User: The target is the head decoration protein from Fusobacteriaceae.

Target sequence: MASFERKSYTQERGIKRIQGDMKVVLGKEEVTLETYTALAQSKTDGKFYKYVPGDADKGIIIGLYTGDKIVLTAAGKDVLGTITTQAIVGKEDIKGIDFGTDFTAITQLKQSGIIIVDTIDGTEEA

Starting binder: GPPPRPPREVSEEELIEAYFWNLIFLFRRFGADSRDFRNALRNMFREQGLSVDAFLAYFRKPAPDDFEEIKRVVREIAREQ

Backbone model:
């Protein structure tokens, strides 16, 4: 668990610093969201979905999901989740991005206020 | 870990607050005059059955400029009905 104002650099733990999160409405889709899954916002309904690289509607990363692992479905009542746009996290802690093939994700995350650190030995690499 | 709990009942106030944050993110991305922002807002109120009056009452206190612009657009969309 990360705490505000504290940084910890170890090979067994990523660097986590979350400077707040906001409660938002998640979109209805058949996915599982793990903590720190990248979320995109649909311009059709304004809801937050798992990021899909290159997608016309779900292709812009807004932040990272900060709740507990949740299984979403395409039907039912609205589901609330939490999102952060201000964090320091390791690449391996971010879910739903293949950094080897998605060449835009690091820039999009930085534009949202998310700082990515390389965890080779816990030092930052950008 | 423990099995996931079933989703709890979400109050109208919680839903309004969460939707308001969805709108803040859209507004910052597209601005109040964008078709995408206004269409998303129409979808929210029409599809989710959110009360415009309850939404506006929740945000009666003075708020940052983003909030006031969102409230203005909500009123405009409400008058379209």
């Amino acid at each position: 668990m990360a705490s505000f104002e504290r940084k910890s650099y170890t090979q067994e733990r990523g660097i986590k610093r979350i400077q707040g999160d906001m409660k938002v409405v998640l979109g209805k889709e058949e996915v599982t969201l793990e903590t720190y899954t990248a979320l995109a916002q649909s311009k059709t309904d304004g809801k937050f979905y798992k990021y899909v690289p290159g997608d016309a509607d779900k292709g812009i990363i807004i932040g990272l999901y900060t709740g507990d692992k949740i299984v979403l479905t395409a039907a039912g009542k609205d589901v609330l989740g939490t999102i952060t746009t201000q964090a320091i996290v390791g690449k391996e802690d971010i879910k739903g991005i293949d950094f080897g093939t998605d060449f835009t994700a690091i820039t999009q995350l930085k534009q949202s206020g998310i700082i990515i650190v390389d965890t080779i030995d816990g030092t930052e690499e950008a | 870990g423990p099995p996931p709990r079933p989703p709890r009942e979400v109050s109208e106030e919680e839903l309004i607050e969460a939707y308001f944050w969805n709108l803040i993110f859209l507004f910052r991305r597209f601005g109040a005059d964008s078709r995408d922002f206004r269409n998303a807002l129409r979808n929210m109120f029409r599809e989710q059955g959110l009360s415009v009056d309850a939404f506006l009452a929740y945000f009666r206190k003075p708020a940052p400029d983003d909030f006031e612009e969102i409230k203005r657009v909500v009123r405009e969309i409400a008058r379209e009905q």

Every structure and binding outcome here comes from computation, not measurement. In the first trial, is binding up, down or flat after E17Y and N22H?

Advisor: Predicted to be far down, with no reliable bound pose. The binder's Asn22 hydrogen-bonds to the backbone of target Val25 and Gly46, while its Glu17 only grazes the target. A histidine ring may not fit the asparagine's site.

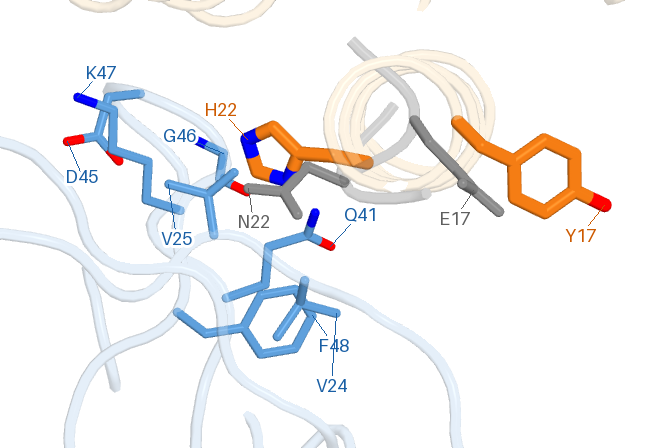
N22H and E17Y, with old side chains gray, new ones orange, and target residues including Val25 and Gly46 blue. Throughout, dashed lines are the polar contacts of just the one model drawn; a bond that most other predictions lack is treated as absent in the text.

User: If we swap in E17Q and A40K, does the binder hold on differently?

Advisor: Yes, its predicted hold weakens. Binder Lys40 gains a hydrogen bond to the backbone of target Lys43, but binder Phe25 loses contact with target Val24 and Ile83, which may outweigh it.

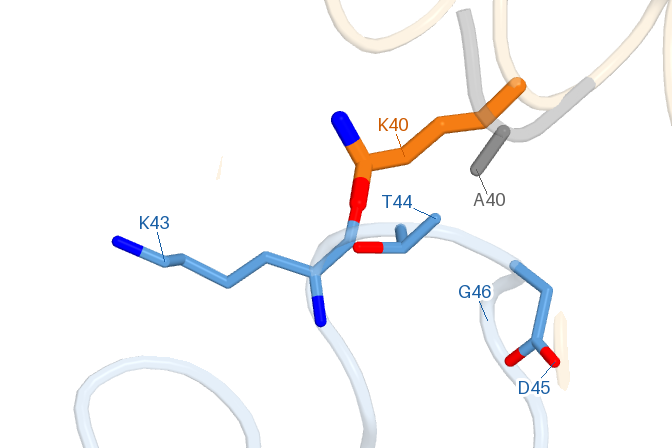
A40K beside target Lys43 and Thr44.

User: What is expected of A18L with L26M?

Advisor: Likely much impaired relative to the reference, the best design so far. No dependable pose emerges. Binder Ala18 nestles against target Lys23, Val24 and Leu80, where leucine may be too large, though L26M could contribute.

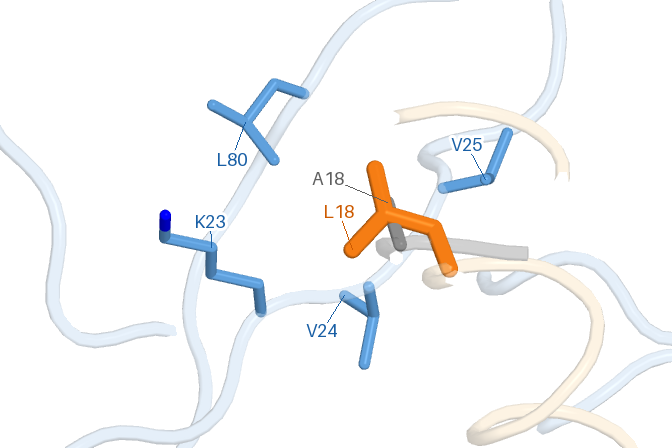
A18L among target Lys23, Val24 and Leu80.

User: Quick check on R8Y and N22S: gain, loss or wash?

Advisor: A predicted loss. Binder Ser22 keeps the hydrogen bond to target Val25 but loses the one to Gly46 and the packing on Phe48. Binder position 8 makes no lasting contact either way, so the shorter serine is the likelier cause.

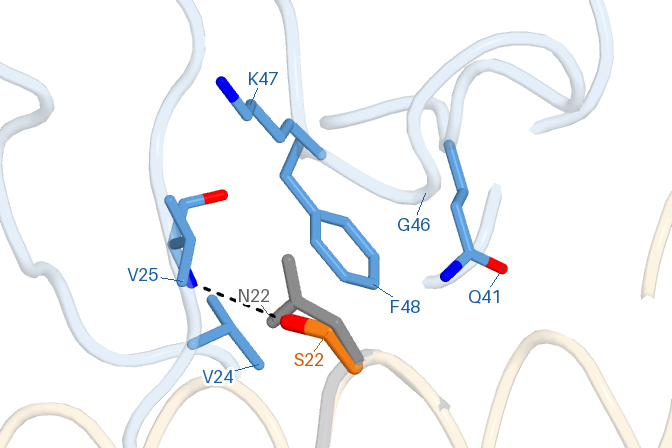
N22S near target Val25, Gly46 and Phe48.

User: Up, down or flat after E9D and N22F?

Advisor: Sharply down in the prediction, which cannot place the binder confidently. Phenylalanine cannot make the side-chain hydrogen bonds of binder Asn22, and shortening binder Glu9 may also disturb its salt bridge to target Lys77.

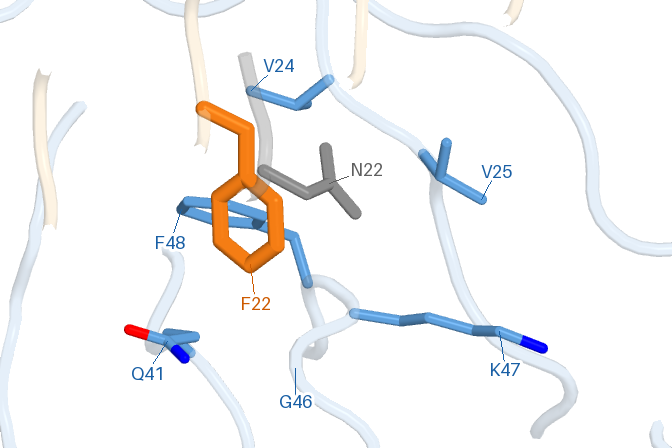
N22F near target Val25, Gly46 and Phe48.

User: Do N22T and D36A change the binder's hold?

Advisor: Yes, the modelled hold loosens. Binder Thr22 still bonds to target Val25 but not Gly46, and binder Ala36 gives up the salt bridge to target Lys43. Either loss could matter.

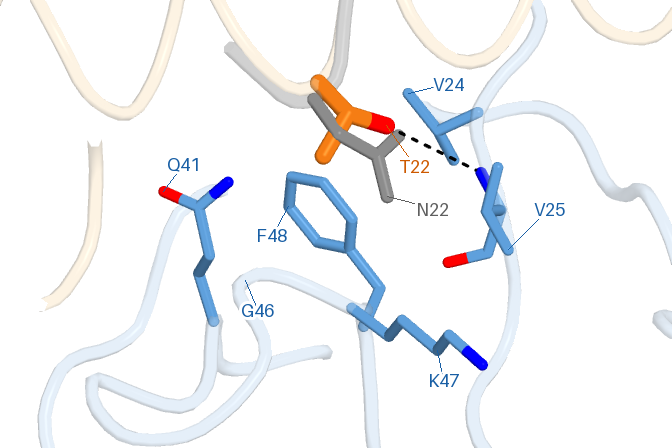
N22T near target Val25, Gln41 and Gly46.

User: How should Y19S with W21H compare with the reference?

Advisor: Likely improved, so this becomes the reference. Binder His21 packs on target Met22 as tryptophan does, and adds a hydrogen bond to the backbone of target Lys23. That may outweigh losing the tyrosine's contacts with target Lys47 and Asp78, though neither edit is isolated.

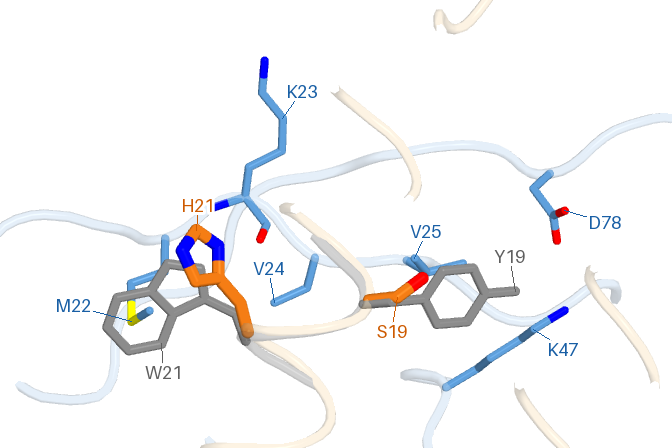
W21H and Y19S with target Met22, Lys23, Val25 and Asp78.

User: V10R and F30Y: gain, loss or wash?

Advisor: A large predicted loss, without a trustworthy pose. Binder Val10 lies against target Leu80, and binder Phe30 against target Lys43. Charged arginine may suit the hydrophobic leucine poorly, but this trial cannot separate the edits.

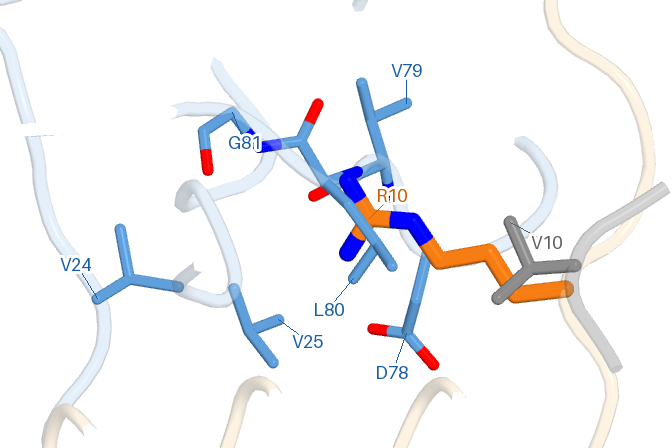
V10R, laid onto the reference pose, near target Asp78 and Leu80.

User: Which way does binding go with L15I and Q48Y?

Advisor: Down, by prediction. Binder Tyr48 packs against target Asp78 and hydrogen-bonds to it, but binder Ile15 loses the leucine's contact there. Binder Glu47 also comes near that aspartate, possibly adding repulsion.

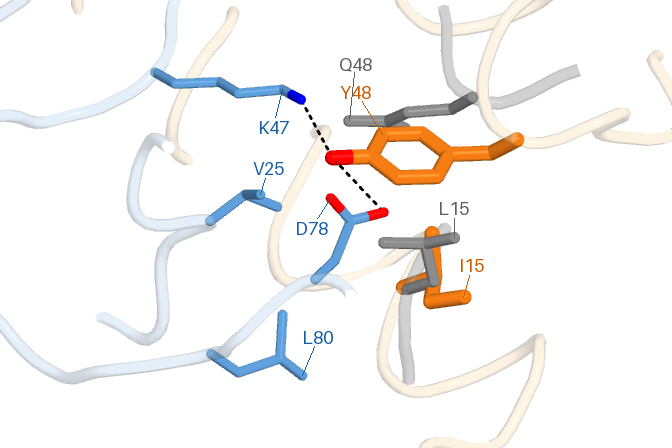
Q48Y and L15I around target Lys47 and Asp78.

User: With E14A and F30N, does the binder hold on differently?

Advisor: Yes, it is expected to hold less well. Binder Asn30 loses the ring's packing on target Lys43, and binder Asp36 loses its salt bridge to that lysine. Binder position 14 only brushes the target before and after, making F30N the stronger suspect.

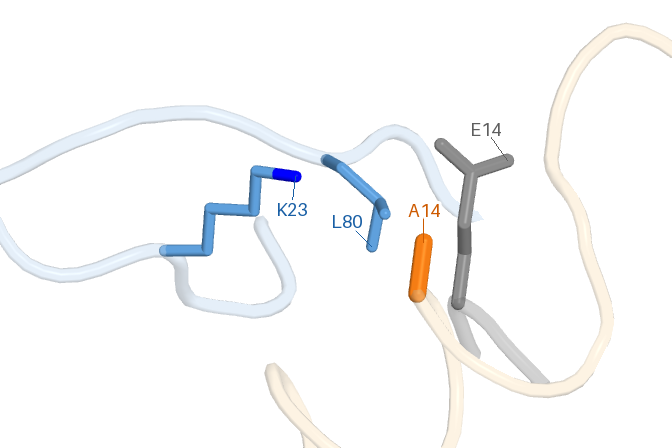
E14A near target Lys23 and Leu80.

User: What is the expected outcome of R35E with N43V?

Advisor: Likely improved, and both edits join the reference. Binder Val43 trades a hydrogen bond to the backbone of target Thr44 for packing on Asp45. Binder position 35 has no steady contact, so the contacts alone do not clearly explain the gain.

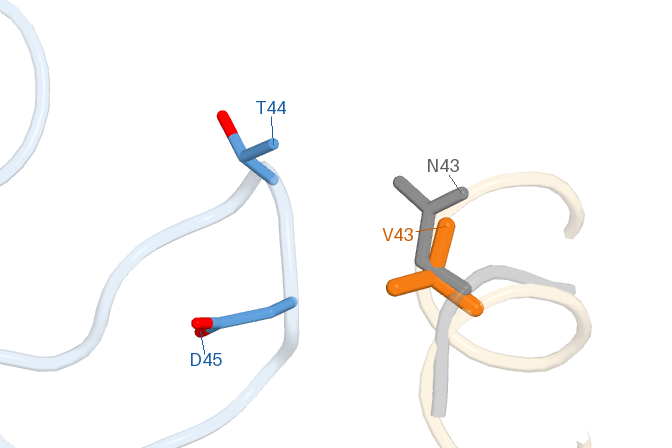
N43V beside target Thr44 and Asp45.

User: Are F25I and D36E a gain, a loss or a wash?

Advisor: A computed loss. Binder Phe25 spans target Met22, Phe48, Ile62, Ile83 and Thr85, whereas isoleucine reaches only the first two, probably underfilling this largely hydrophobic patch. Binder Glu36 also loses the salt bridge to target Lys43.

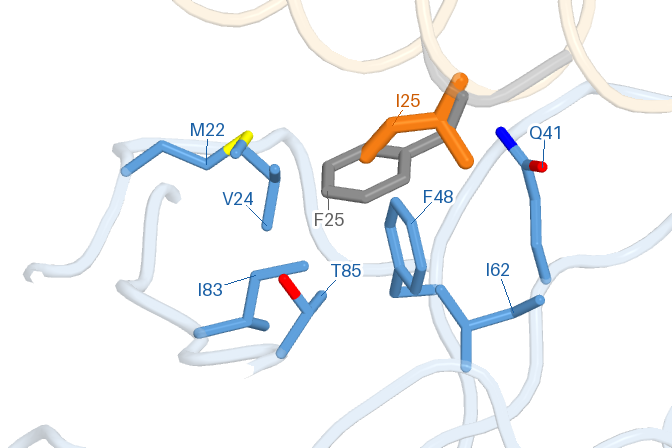
F25I among target Met22, Phe48, Ile62 and Ile83.

User: Up, down or flat after F30Y and D36P?

Advisor: Flat in the prediction, so the reference stays. Both new residues rest against target Lys43. The salt bridge goes, perhaps offset by a new hydrogen bond from binder Asn39 to that lysine's backbone. Tolerance of F30Y here points toward V10R in the earlier loss.

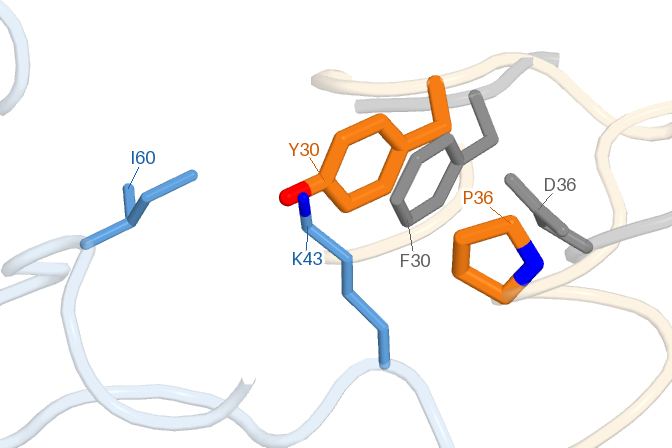
F30Y and D36P near target Lys43 and Ile60.

User: If we swap in N22T and D36P, does the hold change?

Advisor: Yes, the predicted hold is far weaker, with no convincing pose. The edits alter both binder Asn22, which bonds to the target backbone, and binder Asp36, which pairs with target Lys43. Each edit allows a pose in another pairing, so the combination may be responsible.

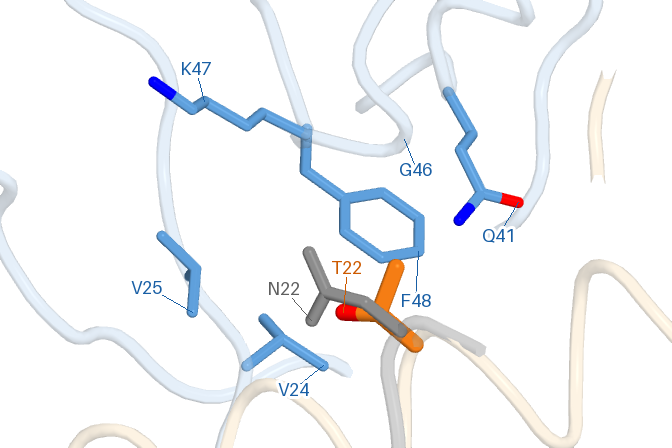
N22T, laid onto the reference pose, near target Val25 and Gly46.

User: How should S19Y with M44Q fare against the reference?

Advisor: Likely much impaired. Binder Tyr19 regains contacts with target Val25, Lys47 and Asp78, but binder Glu47 loses its salt bridge to target Lys47. Binder Gln44 exchanges packing on target Gly46 for a hydrogen bond to the backbone of Asp45. These shifts do not readily explain so large a drop.

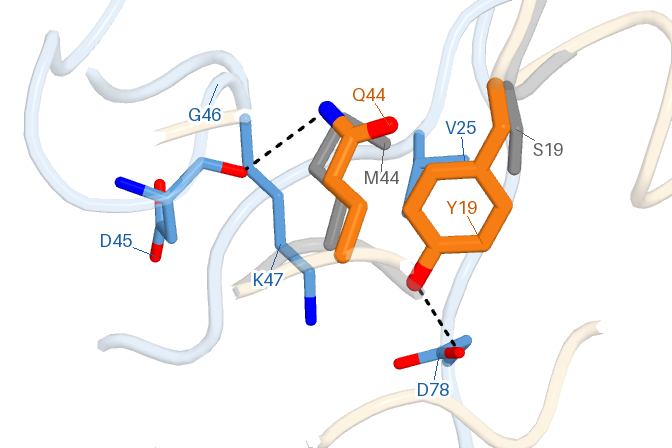
S19Y and M44Q with target Asp45, Gly46, Lys47 and Asp78.

User: Quick check on A18V and N22Q: gain, loss or wash?

Advisor: A predicted loss. Both residues keep the same target partners, so the contacts offer no clear reason. The extra bulk may strain a close fit.

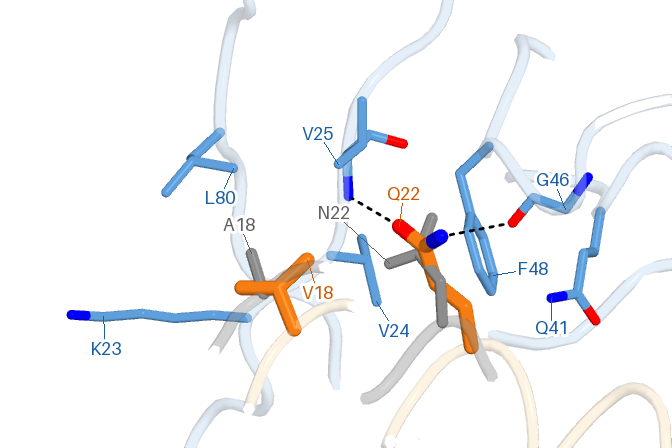
N22Q and A18V near target Val24, Val25 and Leu80.

User: Is binding up, down or flat with H21Y and N22W?

Advisor: Far down, as modelled, with no settled pose. Binder His21 and Asn22 both hydrogen-bond to the backbone of a target strand, at Lys23 and Val25, and larger rings plausibly obstruct that approach.

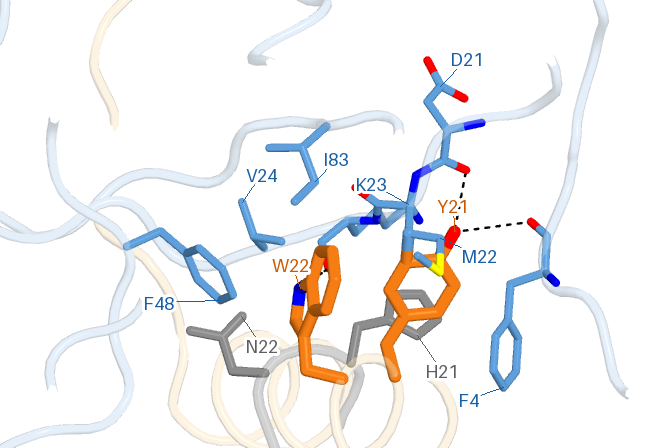
N22W and H21Y near target Met22, Lys23 and Phe48.

User: Does the binder hold differently with R29D and V43N?

Advisor: Yes, less well in the prediction. Binder Asp29 lacks the arginine's hydrogen bond to the backbone of target Gln41, while binder Asn43 returns from target Asp45 to Thr44. Both the shorter reach and the reversal could contribute.

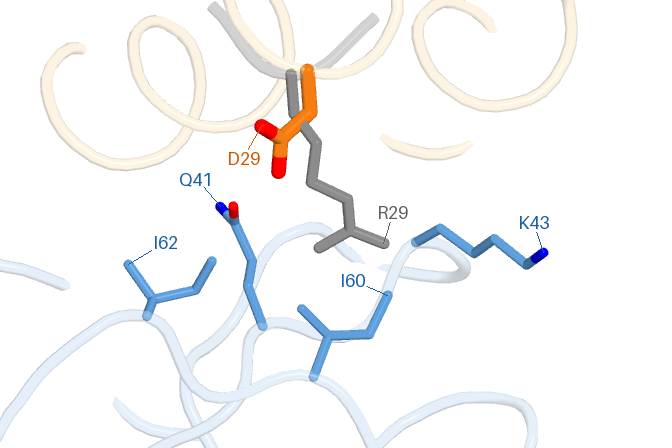
R29D near target Gln41, Ile60 and Ile62.

User: What is expected of H21W with Q48S?

Advisor: Likely impaired. Binder Trp21 still touches target Met22 but loses the hydrogen bond to Lys23, and binder Ser48 loses the glutamine's bond to target Asp78. This fits a role for His21 without isolating it.

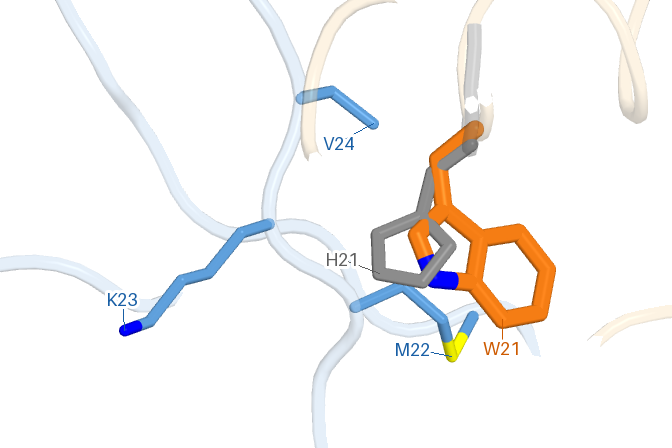
H21W beside target Met22, Lys23 and Val24.

User: Which design is best overall, and what does this target want?

Advisor: The best carries Y19S, W21H, R35E and N43V, and is predicted to bind far better than the start: GPPPRPPREVSEEELIEASFHNLIFLFRRFGADSEDFRNALRVMFREQGLSVDAFLAYFRKPAPDDFEEIKRVVREIAREQ

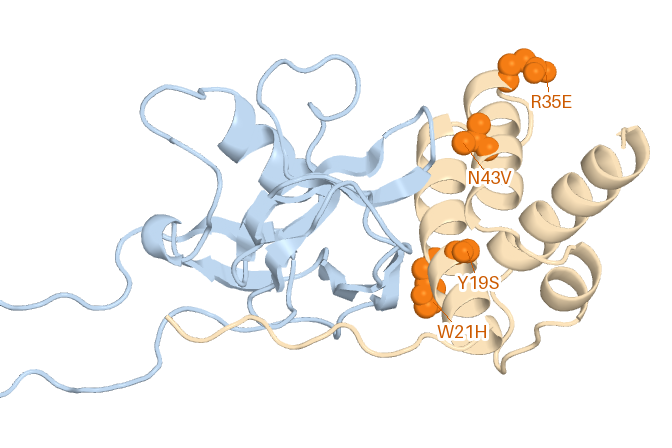
The final complex, with the target pale blue, the binder pale orange and the changed side chains as orange spheres.

On the binder's first helix, the predictions favor Asn22 bonding to the backbone of target Val25 and Gly46. Every replacement tried fares worse, although each comes with a second edit. They also favor binder His21 and Arg29 for further bonds to the target backbone, a small Ala18, and Phe25 across the hydrophobic patch. An aromatic ring at binder position 30 suits target Lys43, and the binder's loop residue Val10 suits target Leu80.

On the second helix, they favor binder Val43 and Met44 against target Asp45 and Gly46, and binder Gln48 bonding to target Asp78. The salt bridge from binder Asp36 appears dispensable when other contacts compensate.

They argue against added bulk at binder positions 18 and 22, smaller side chains at 25, 29 and 30, and arginine at 10.